Target, a DUF4369 domain-containing protein from Rhodocytophaga: MKKIIFFSIIFFTIYGPLQAQESKTIRVKSGNDPVRVIPMSDKYRFARFTDGKIYYVNSVSAGKLNYSILLGEIHFIGPKQDTLSLANEQLIKKVSIGESNFYYAKEKGYVEEIADFNNIKLGISQIIHMVNSEKEGAYDQSTGVASIRSYKSLATGNSSLQRLQLKGDILLAKRVNYFLIDQNSRIHIASKANFLKVYAKHKKMIATYIKQEMIDFKSEKDLRKLLSFCNQLS

Starting binder, a nanobody (VHH): EVQLVESGGGLVQPGGSLRLSCAASGGISGLSIMGWFRQAPGKEREFVAAILVIDDDTAYADSVKGRFTISADNSKNTAYLQMNSLKPEDTAVYYCAKLGLWDRNDWGQGTLVTVSS

Backbone model:
């Protein structure tokens, strides 16, 4: 039997709220490669490559790992001290990097577990995307929004970093999305519909809570509050 | 502002019954979610039961399921917790709360239930 101490534990896990922060923009001057010019602290989840493990269905590999926020992929240090991307991501059950756990979801990418509410975990996805392009020179017009992943999608595979060539100044911002990780490690967007699907036993009560508390599904604080409520009812 | 006053606590033998009441000065609408919580000495406050008043949809902590029944009467602006088959482990101060007040630090006095042989 789990104690209702989860209320207290959930309050403890709220000590590091990352919500409501203005999106910090990164400017990349025309002609520069974002992969090369963006500091490690802005493009990686962790300050350094850290001991971790990759759990496949039938095997486990170990290495020095990091999550690239810029490219939305897990990198490892190869035998030549080079930075490489994981392959065959659909075969991955879990990746641990230090004390953090990542799950791979087809079409959604990597999702990091940030809280555990017994049967359901709260996940986060952080990836950099292009917000706007600025005009340059007399004839240049900034193009519409395009992501760094869009440029990479023209390349084959995900085994190594590919140099990017961008036109015009680029404004980059981190996009954060929240997810529910169910008991079978399936990944769901943290939406009202998916909360009611995952917590089906008490749909009416949960829907009423969501409305009355005006839950903002883009707020980590509100999602933690909702998960705490749902966990009490389970 | 809504005031919630708990009552009905007392001393009871194991296996006994008590009925707790939660009077709401601002009333209980059909869309209200009412909850009961308890805190034993030296322990964290824990969830006991909740009711969505309009539909009588209820939820219970596993430790009380089958023994406790939550109910509400809109005409009396009151929520109830019927506690049967009481055990020494049920000894605690019991608090009621309306949705929106479940995460506050100031829960008032509550009503003490002591289950002792």
């Amino acid at each position: 039997m789990k104690k209702i101490i989860f209320f207290s534990i959930i309050f403890f896990t709220i000590y590091g709220p990352l919500q409501a922060q203005e999106s910090k923009t990164i400017r990349v001057k025309s002609g520069n490669d974002p992969v090369r010019v963006i500091p490690m602290s802005d493009k990686y989840r962790f300050a350094r490559f850290t001991d971790g493990k990759i759990y496949y269905v039938n095997s486990v590999s170990a290495g020095k790992l990091n999550y690239s926020i810029l490219l939305g992929e897990i990198h490892f240090i190869g035998p030549k001290q080079d930075t490489l991307s994981l392959a065959n991501e659909q075969l991955i059950k879990k990746v641990s990097i230090g004390e953090s756990n990542f799950y791979y979801a087809k079409e959604k990418g990597y999702v990091e577990e940030i809280a555990d509410f017994n049967n359901i975990k709260l996940g986060i996805s952080q990836i950099i995307h292009m917000v706007n392009s600025e005009k340059e020179g007399a004839y240049d017009q900034s193009t519409g929004v395009a992501s760094i992943r869009s440029y990479k999608s023209l390349a084959t595979g995900n085994s190594s970093l590919q140099r990017l060539q961008l036109k015009g100044d680029i404004l980059l911002a981190k996009r954060v999305n929240y997810f529910l990780i169910d008991q079978n490690s399936r990944i769901h967007i943290a939406s009202k519909a998916n909360f009611l699907k995952v917590y089906a036993k008490h749909k009416k009560m949960i829907a009423t809570y969501i409305k009355q508390e005006m839950i903002d599904f883009k707020s980590e604080k509100d999602l933690r509050k909702l998960l705490s409520f749902c966990n009490q009812l389970s | 502002e809504v005031q919630l006053v708990e009552s009905g606590g007392g001393l009871v033998q194991p296996g006994g019954s008590l009925r707790l009441s939660c009077a709401a000065s601002g009333g209980i609408s059909g869309l209200s979610i009412m909850g009961w919580f308890r805190q034993a000495p030296g322990k964290e406050r824990e969830f006991v039961a909740a009711i969505l008043v309009i539909d009588d949809d209820t939820a219970y902590a596993d430790s009380v399921k089958g023994r406790f029944t939550i109910s509400a009467d809109n005409s009396k602006n009151t929520a109830y917790l019927q506690m049967n088959s009481l055990k020494p482990e049920d000894t605690a101060v019991y608090y009621c709360a309306k949705l929106g007040l479940w995460d506050r630090n100031d829960w008032g006095q509550g009503t003490l239930v002591t289950v002792s042989s």

The site was a mostly helical surface near the target's C-terminus, running from Lys201 to Leu233, where lysines surround hydrophobic residues such as Met205, Tyr209 and Phe229. Numbering is sequential along each chain, with no antibody scheme applied. All structures and changes in binding described here were computed, and none was measured. Each mutant was made from the best design so far, called the reference, and compared with it.

With p.Ile33Ser and p.Asp103Phe together, the binder's affinity was predicted to fall. In CDR1, Ile33 had rested against target Met205 and Thr208, while Asp103 in CDR3 had only grazed target Lys225. The mutant had no reliable pose. Serine may have offered too little hydrophobic surface, or phenylalanine too much bulk, but the effects could not be separated. Neither swap was kept.

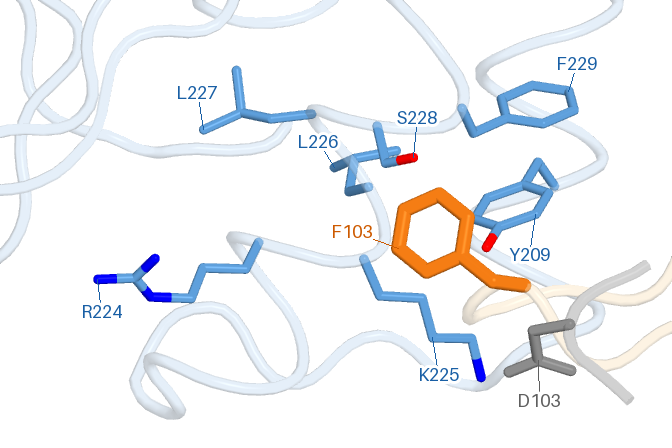
p.Asp103Phe overlaid on the reference pose near target Arg224, Lys225, Ser228 and Phe229, with the old side chain gray, the new one orange and target residues blue. Dashes in these pictures mark polar contacts in a single prediction; the text counts only contacts that most of the models share.

For the p.Asp57Ser mutant, the computed result was a loss of binding relative to the reference. Asp57, in CDR2, had made marginal contact with target His202, Lys204 and Met205, and no dependable pose emerged with serine. The swap may have removed a weak attraction to the lysine without adding any packing. It was dropped.

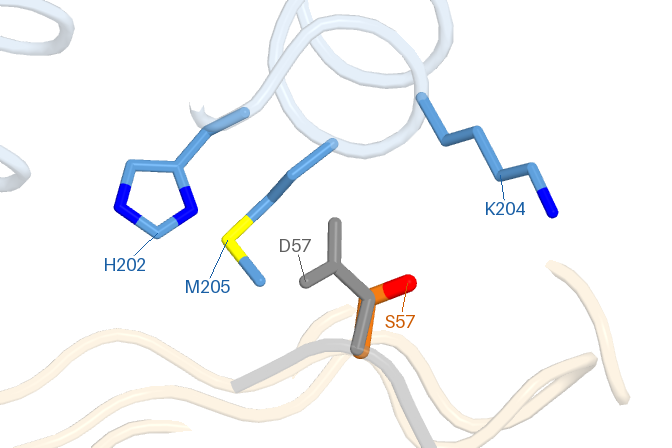
p.Asp57Ser overlaid on the reference pose, with target His202, Lys204 and Met205.

Of the reference and a mutant carrying p.Ile33Asn and p.Leu99Phe, the better predicted binder was the reference. Ile33 had lain on target Met205 and Thr208, and Leu99 of CDR3 on target Tyr209 and Gln212. The mutant could not be placed with confidence. Both polar replacements of Ile33 had now fared poorly, consistent with a need for hydrophobic contact, though each came with a second swap. The starting design remained the reference.

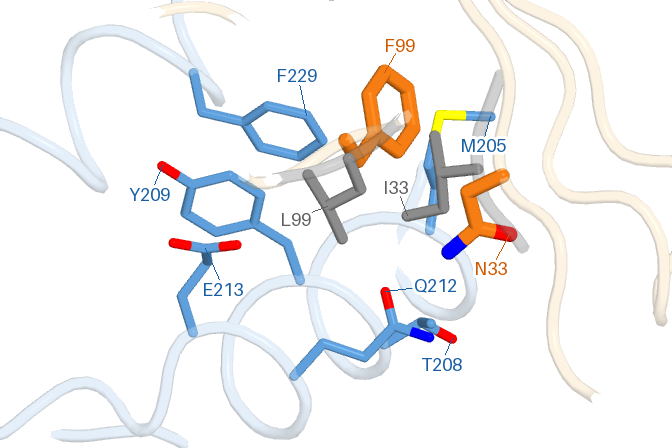
p.Ile33Asn and p.Leu99Phe overlaid on the reference pose, with target Met205, Thr208, Tyr209, Gln212 and Phe229.

With p.Asp57Ile and p.Leu101Pro, predicted binding improved greatly. The nanobody took a different pose. Where Asp57 had hardly reached the target, Ile57 packed against target Lys204, Met205 and Thr208. In CDR3, Leu101 had lacked a steady contact, whereas Pro101 sat against target Lys225. Isoleucine plausibly suited the methionine and the hydrocarbon part of the lysine, and proline may have stiffened its loop. The gain belonged to the pair, as neither swap was tested alone. This mutant became the reference.

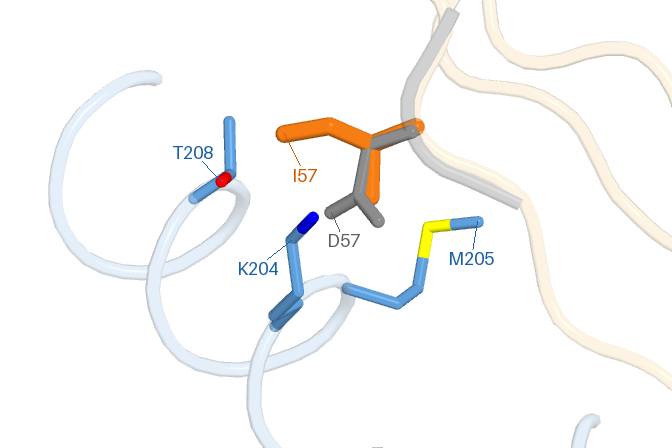
p.Asp57Ile beside target Lys204, Met205 and Thr208, with the old binder overlaid on the mutant's pose.

Versus this reference, p.Ile57Arg was predicted to bind far worse. The packing of Ile57 on target Lys204, Met205 and Thr208 gave way to an uncertain pose. Arginine would bring a long, positively charged side chain to a partly hydrophobic patch beside a lysine, a likely mismatch in both shape and charge. Ile57 stayed.

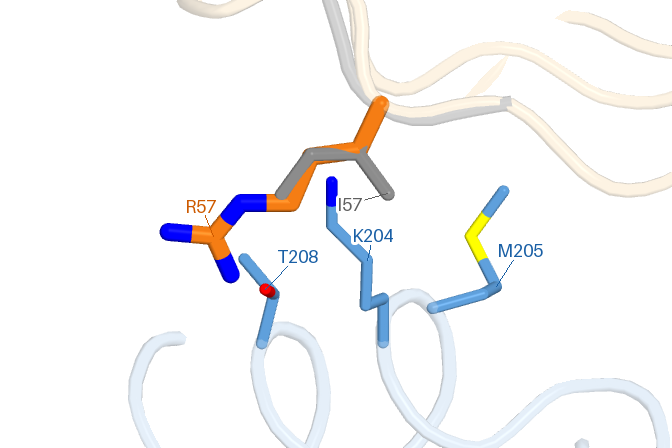
p.Ile57Arg overlaid on the reference pose, with target Lys204, Met205 and Thr208.

In comparison with the reference, the binder carrying p.Leu99Phe alone showed a loss of predicted affinity. Leu99 now only brushed target Phe229 and Gln232, and phenylalanine packed on both, but the pose shifted. Binder Ile33 gained contact with target Met205, binder Phe37 with target Gln232, and binder Trp102 formed a backbone hydrogen bond with target Glu213. Meanwhile binder Leu52 left target Met205, and Trp102 left target Lys221 and Arg224. The larger ring seemed to buy local packing at the expense of more useful contacts elsewhere, and Leu99 was retained.

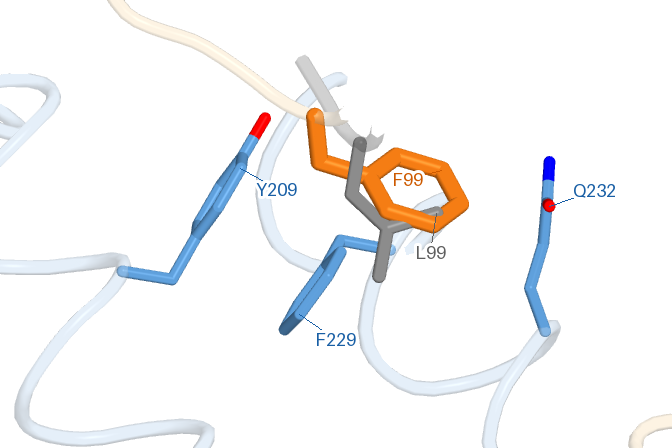
p.Leu99Phe near target Tyr209, Phe229 and Gln232, with the old binder overlaid on the mutant's pose.

When the binder carried p.Ala59Phe, its expected affinity fell sharply. Ala59, in CDR2, had fitted against target His202 and Met205, and the mutant yielded no trustworthy pose. A methyl group was apparently already touching the surface, leaving little room for a ring. The swap was discarded.

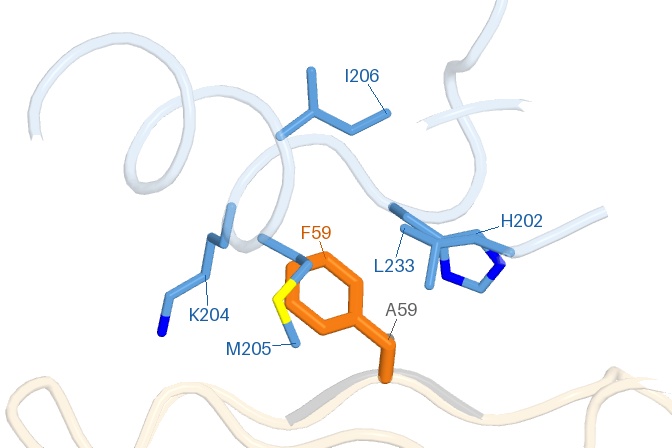
p.Ala59Phe overlaid on the reference pose, with target His202, Lys204, Met205 and Leu233.

For p.Asp103Ser, the modelled result was a gain in binding over the reference. Asp103 had hydrogen-bonded to target Ser228 and Gln232, made a further backbone hydrogen bond with Ser228, and packed on Gln232. Ser103 kept all of this except the hydrogen bond to Gln232, so the contacts alone did not explain the gain. A neutral hydroxyl may have been cheaper to bury than a carboxylate, which is costly to strip of water. The mutant became the reference.

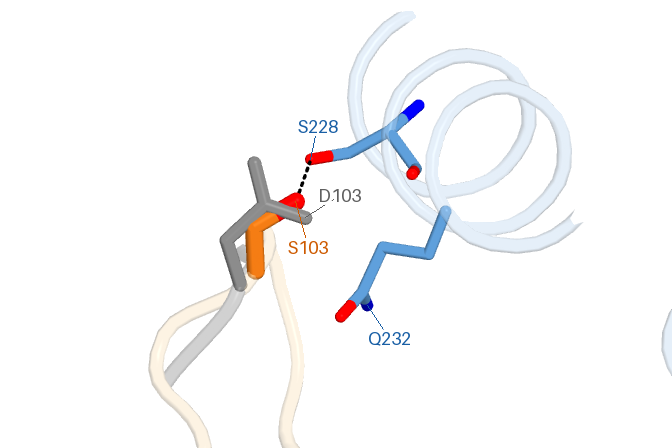
p.Asp103Ser with target Ser228 and Gln232.

Between the reference and p.Ala50Gln, the better predicted binder was the reference, by a wide margin. Ala50 of CDR2 had packed on target Met205, and with glutamine no convincing pose was found. The longer, polar side chain probably crowded a close hydrophobic contact. Ala50 was kept.

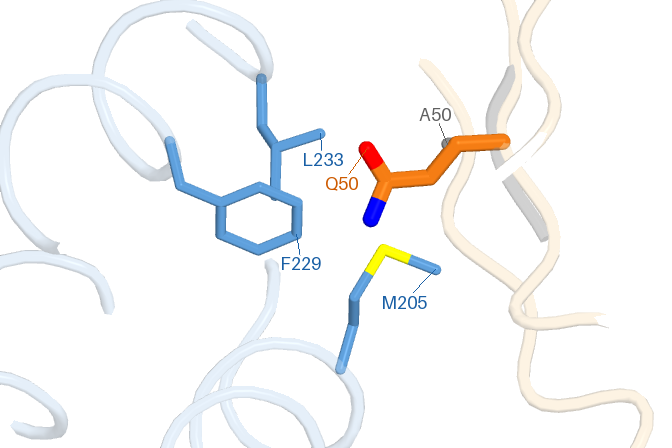
p.Ala50Gln overlaid on the reference pose, with target Met205, Phe229 and Leu233.

For the p.Trp102Tyr mutant, computed binding improved. Trp102, in CDR3, had lain across target Lys221, Arg224 and Lys225. Tyr102 still packed on Arg224 and Lys225, and it formed a hydrogen bond to the backbone of Lys221. Binder Leu52 also gained contact with target Tyr209. Tyrosine likely preserved an aromatic face for these long basic side chains while adding a well-placed polar group. This mutant took over as the reference.

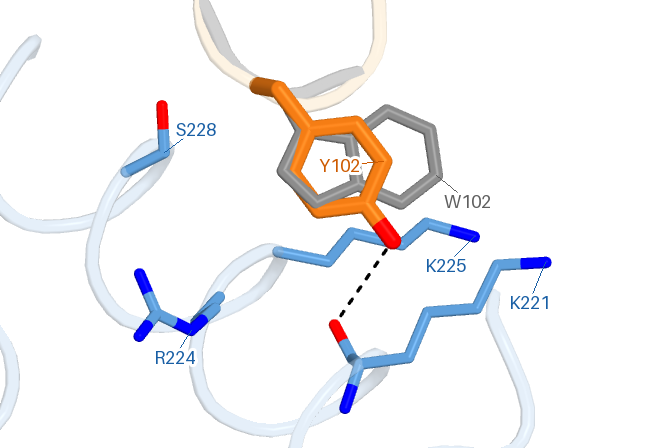
p.Trp102Tyr with target Lys221, Arg224, Lys225 and Ser228.

Versus the reference, p.Ile54Val was predicted to bind about equally well. Ile54, in CDR2, had only skimmed target Gln212, and the shorter valine made no lasting contact. The position seemed to contribute little, and the reference was unchanged.

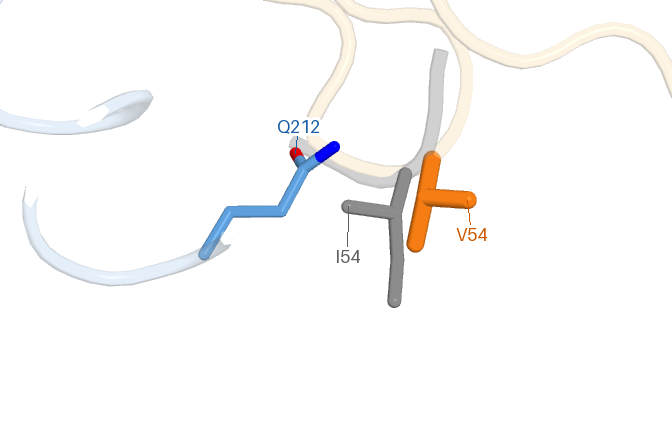
p.Ile54Val with target Gln212.

Compared with the reference, the binder carrying p.Ile57Tyr and p.Tyr102Gln showed a large loss of predicted affinity. Ile57 had covered target Lys204, Met205 and Thr208, while Tyr102 had engaged target Lys221, Arg224 and Lys225. The mutant had no well-defined pose. Tyrosine may have been too bulky at 57, and glutamine lacked the aromatic face at 102, but either could have been responsible. Both swaps were dropped.

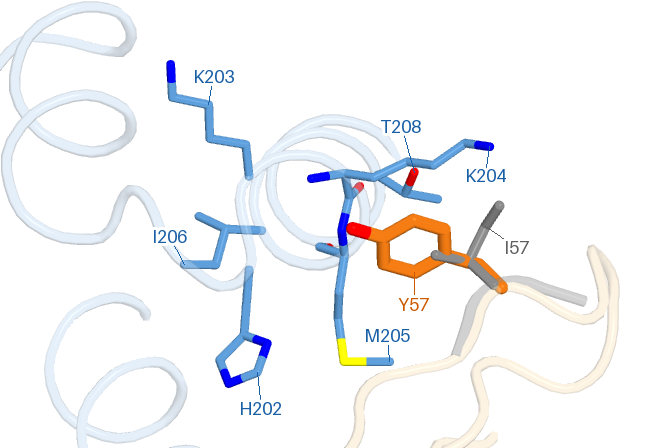
p.Ile57Tyr overlaid on the reference pose, with target His202, Lys204, Met205 and Thr208.

With p.Ser103Leu, the binder's affinity was expected to fall steeply. Leucine packed against target Ser228 and Gln232 but lost the hydrogen bonds that Ser103 had made with Ser228, including the backbone one. Added hydrophobic bulk appeared to be a poor substitute for hydrogen bonding at this polar spot. Ser103 stayed.

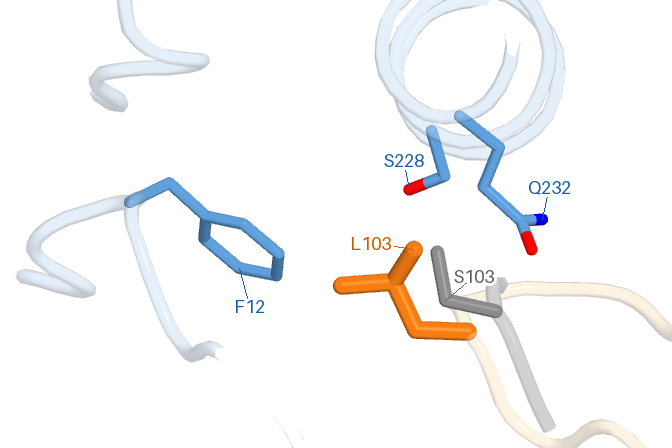
p.Ser103Leu near target Ser228 and Gln232, with the old binder overlaid on the mutant's pose.

For p.Asp55Ser, the computed result was rough parity with the reference. Asp55, in CDR2, had packed on target Thr208, whereas serine made only glancing contact with Thr208 and Gln212. Binder Leu31 also lost its backbone hydrogen bond to target Gln212. These contacts apparently mattered little, and the swap was not carried forward.

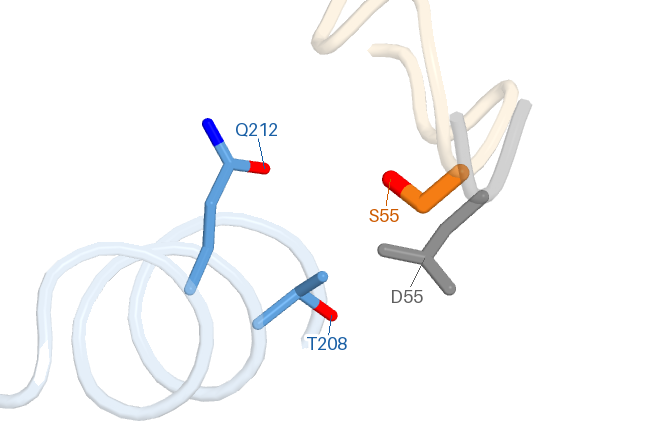
p.Asp55Ser with target Thr208 and Gln212.

The best design overall carried p.Asp57Ile, p.Leu101Pro, p.Trp102Tyr and p.Asp103Ser. It had a confidently modelled interface and was predicted to bind far better than the starting nanobody.

Final binder: EVQLVESGGGLVQPGGSLRLSCAASGGISGLSIMGWFRQAPGKEREFVAAILVIDDITAYADSVKGRFTISADNSKNTAYLQMNSLKPEDTAVYYCAKLGPYSRNDWGQGTLVTVSS

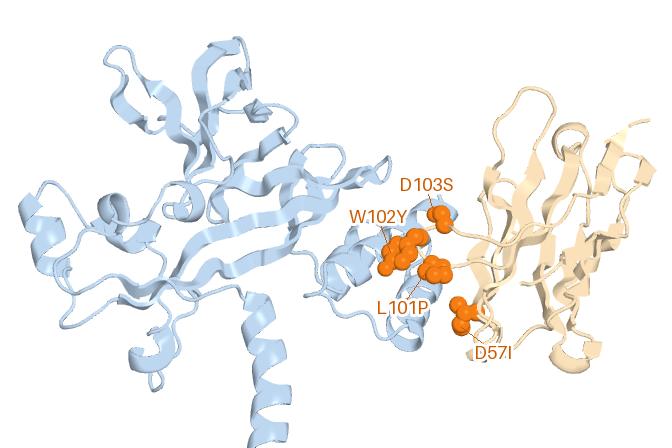
The whole final complex, with the target pale blue, the binder pale orange and the side chains that differ from the start as orange spheres.

Taken together, the predictions favored a close hydrophobic fit between CDR2 and the surface around target Met205. Binder Ile57 and Leu52 supplied aliphatic packing, and Ala50 and Ala59 were better left small. Nearby, binder Ile33 covered target Tyr209 and Phe229, framework Phe47 met target Leu233, and framework Asp62 formed a salt bridge with target Lys201. In CDR3, the preferred set was Pro101 against target Lys225, an aromatic, hydrogen-bonding Tyr102 along target Lys221, Arg224 and Lys225, and a small, neutral, polar Ser103 at target Ser228. Binder positions 54 and 55 tolerated the smaller residues tried. The predictions argued against arginine at 57, larger side chains at 50, 59 and 99, and hydrophobic bulk at 103. Less certainly, because these came in paired swaps, they also disfavored polar residues at 33, a ring at 57 and loss of the ring at 102.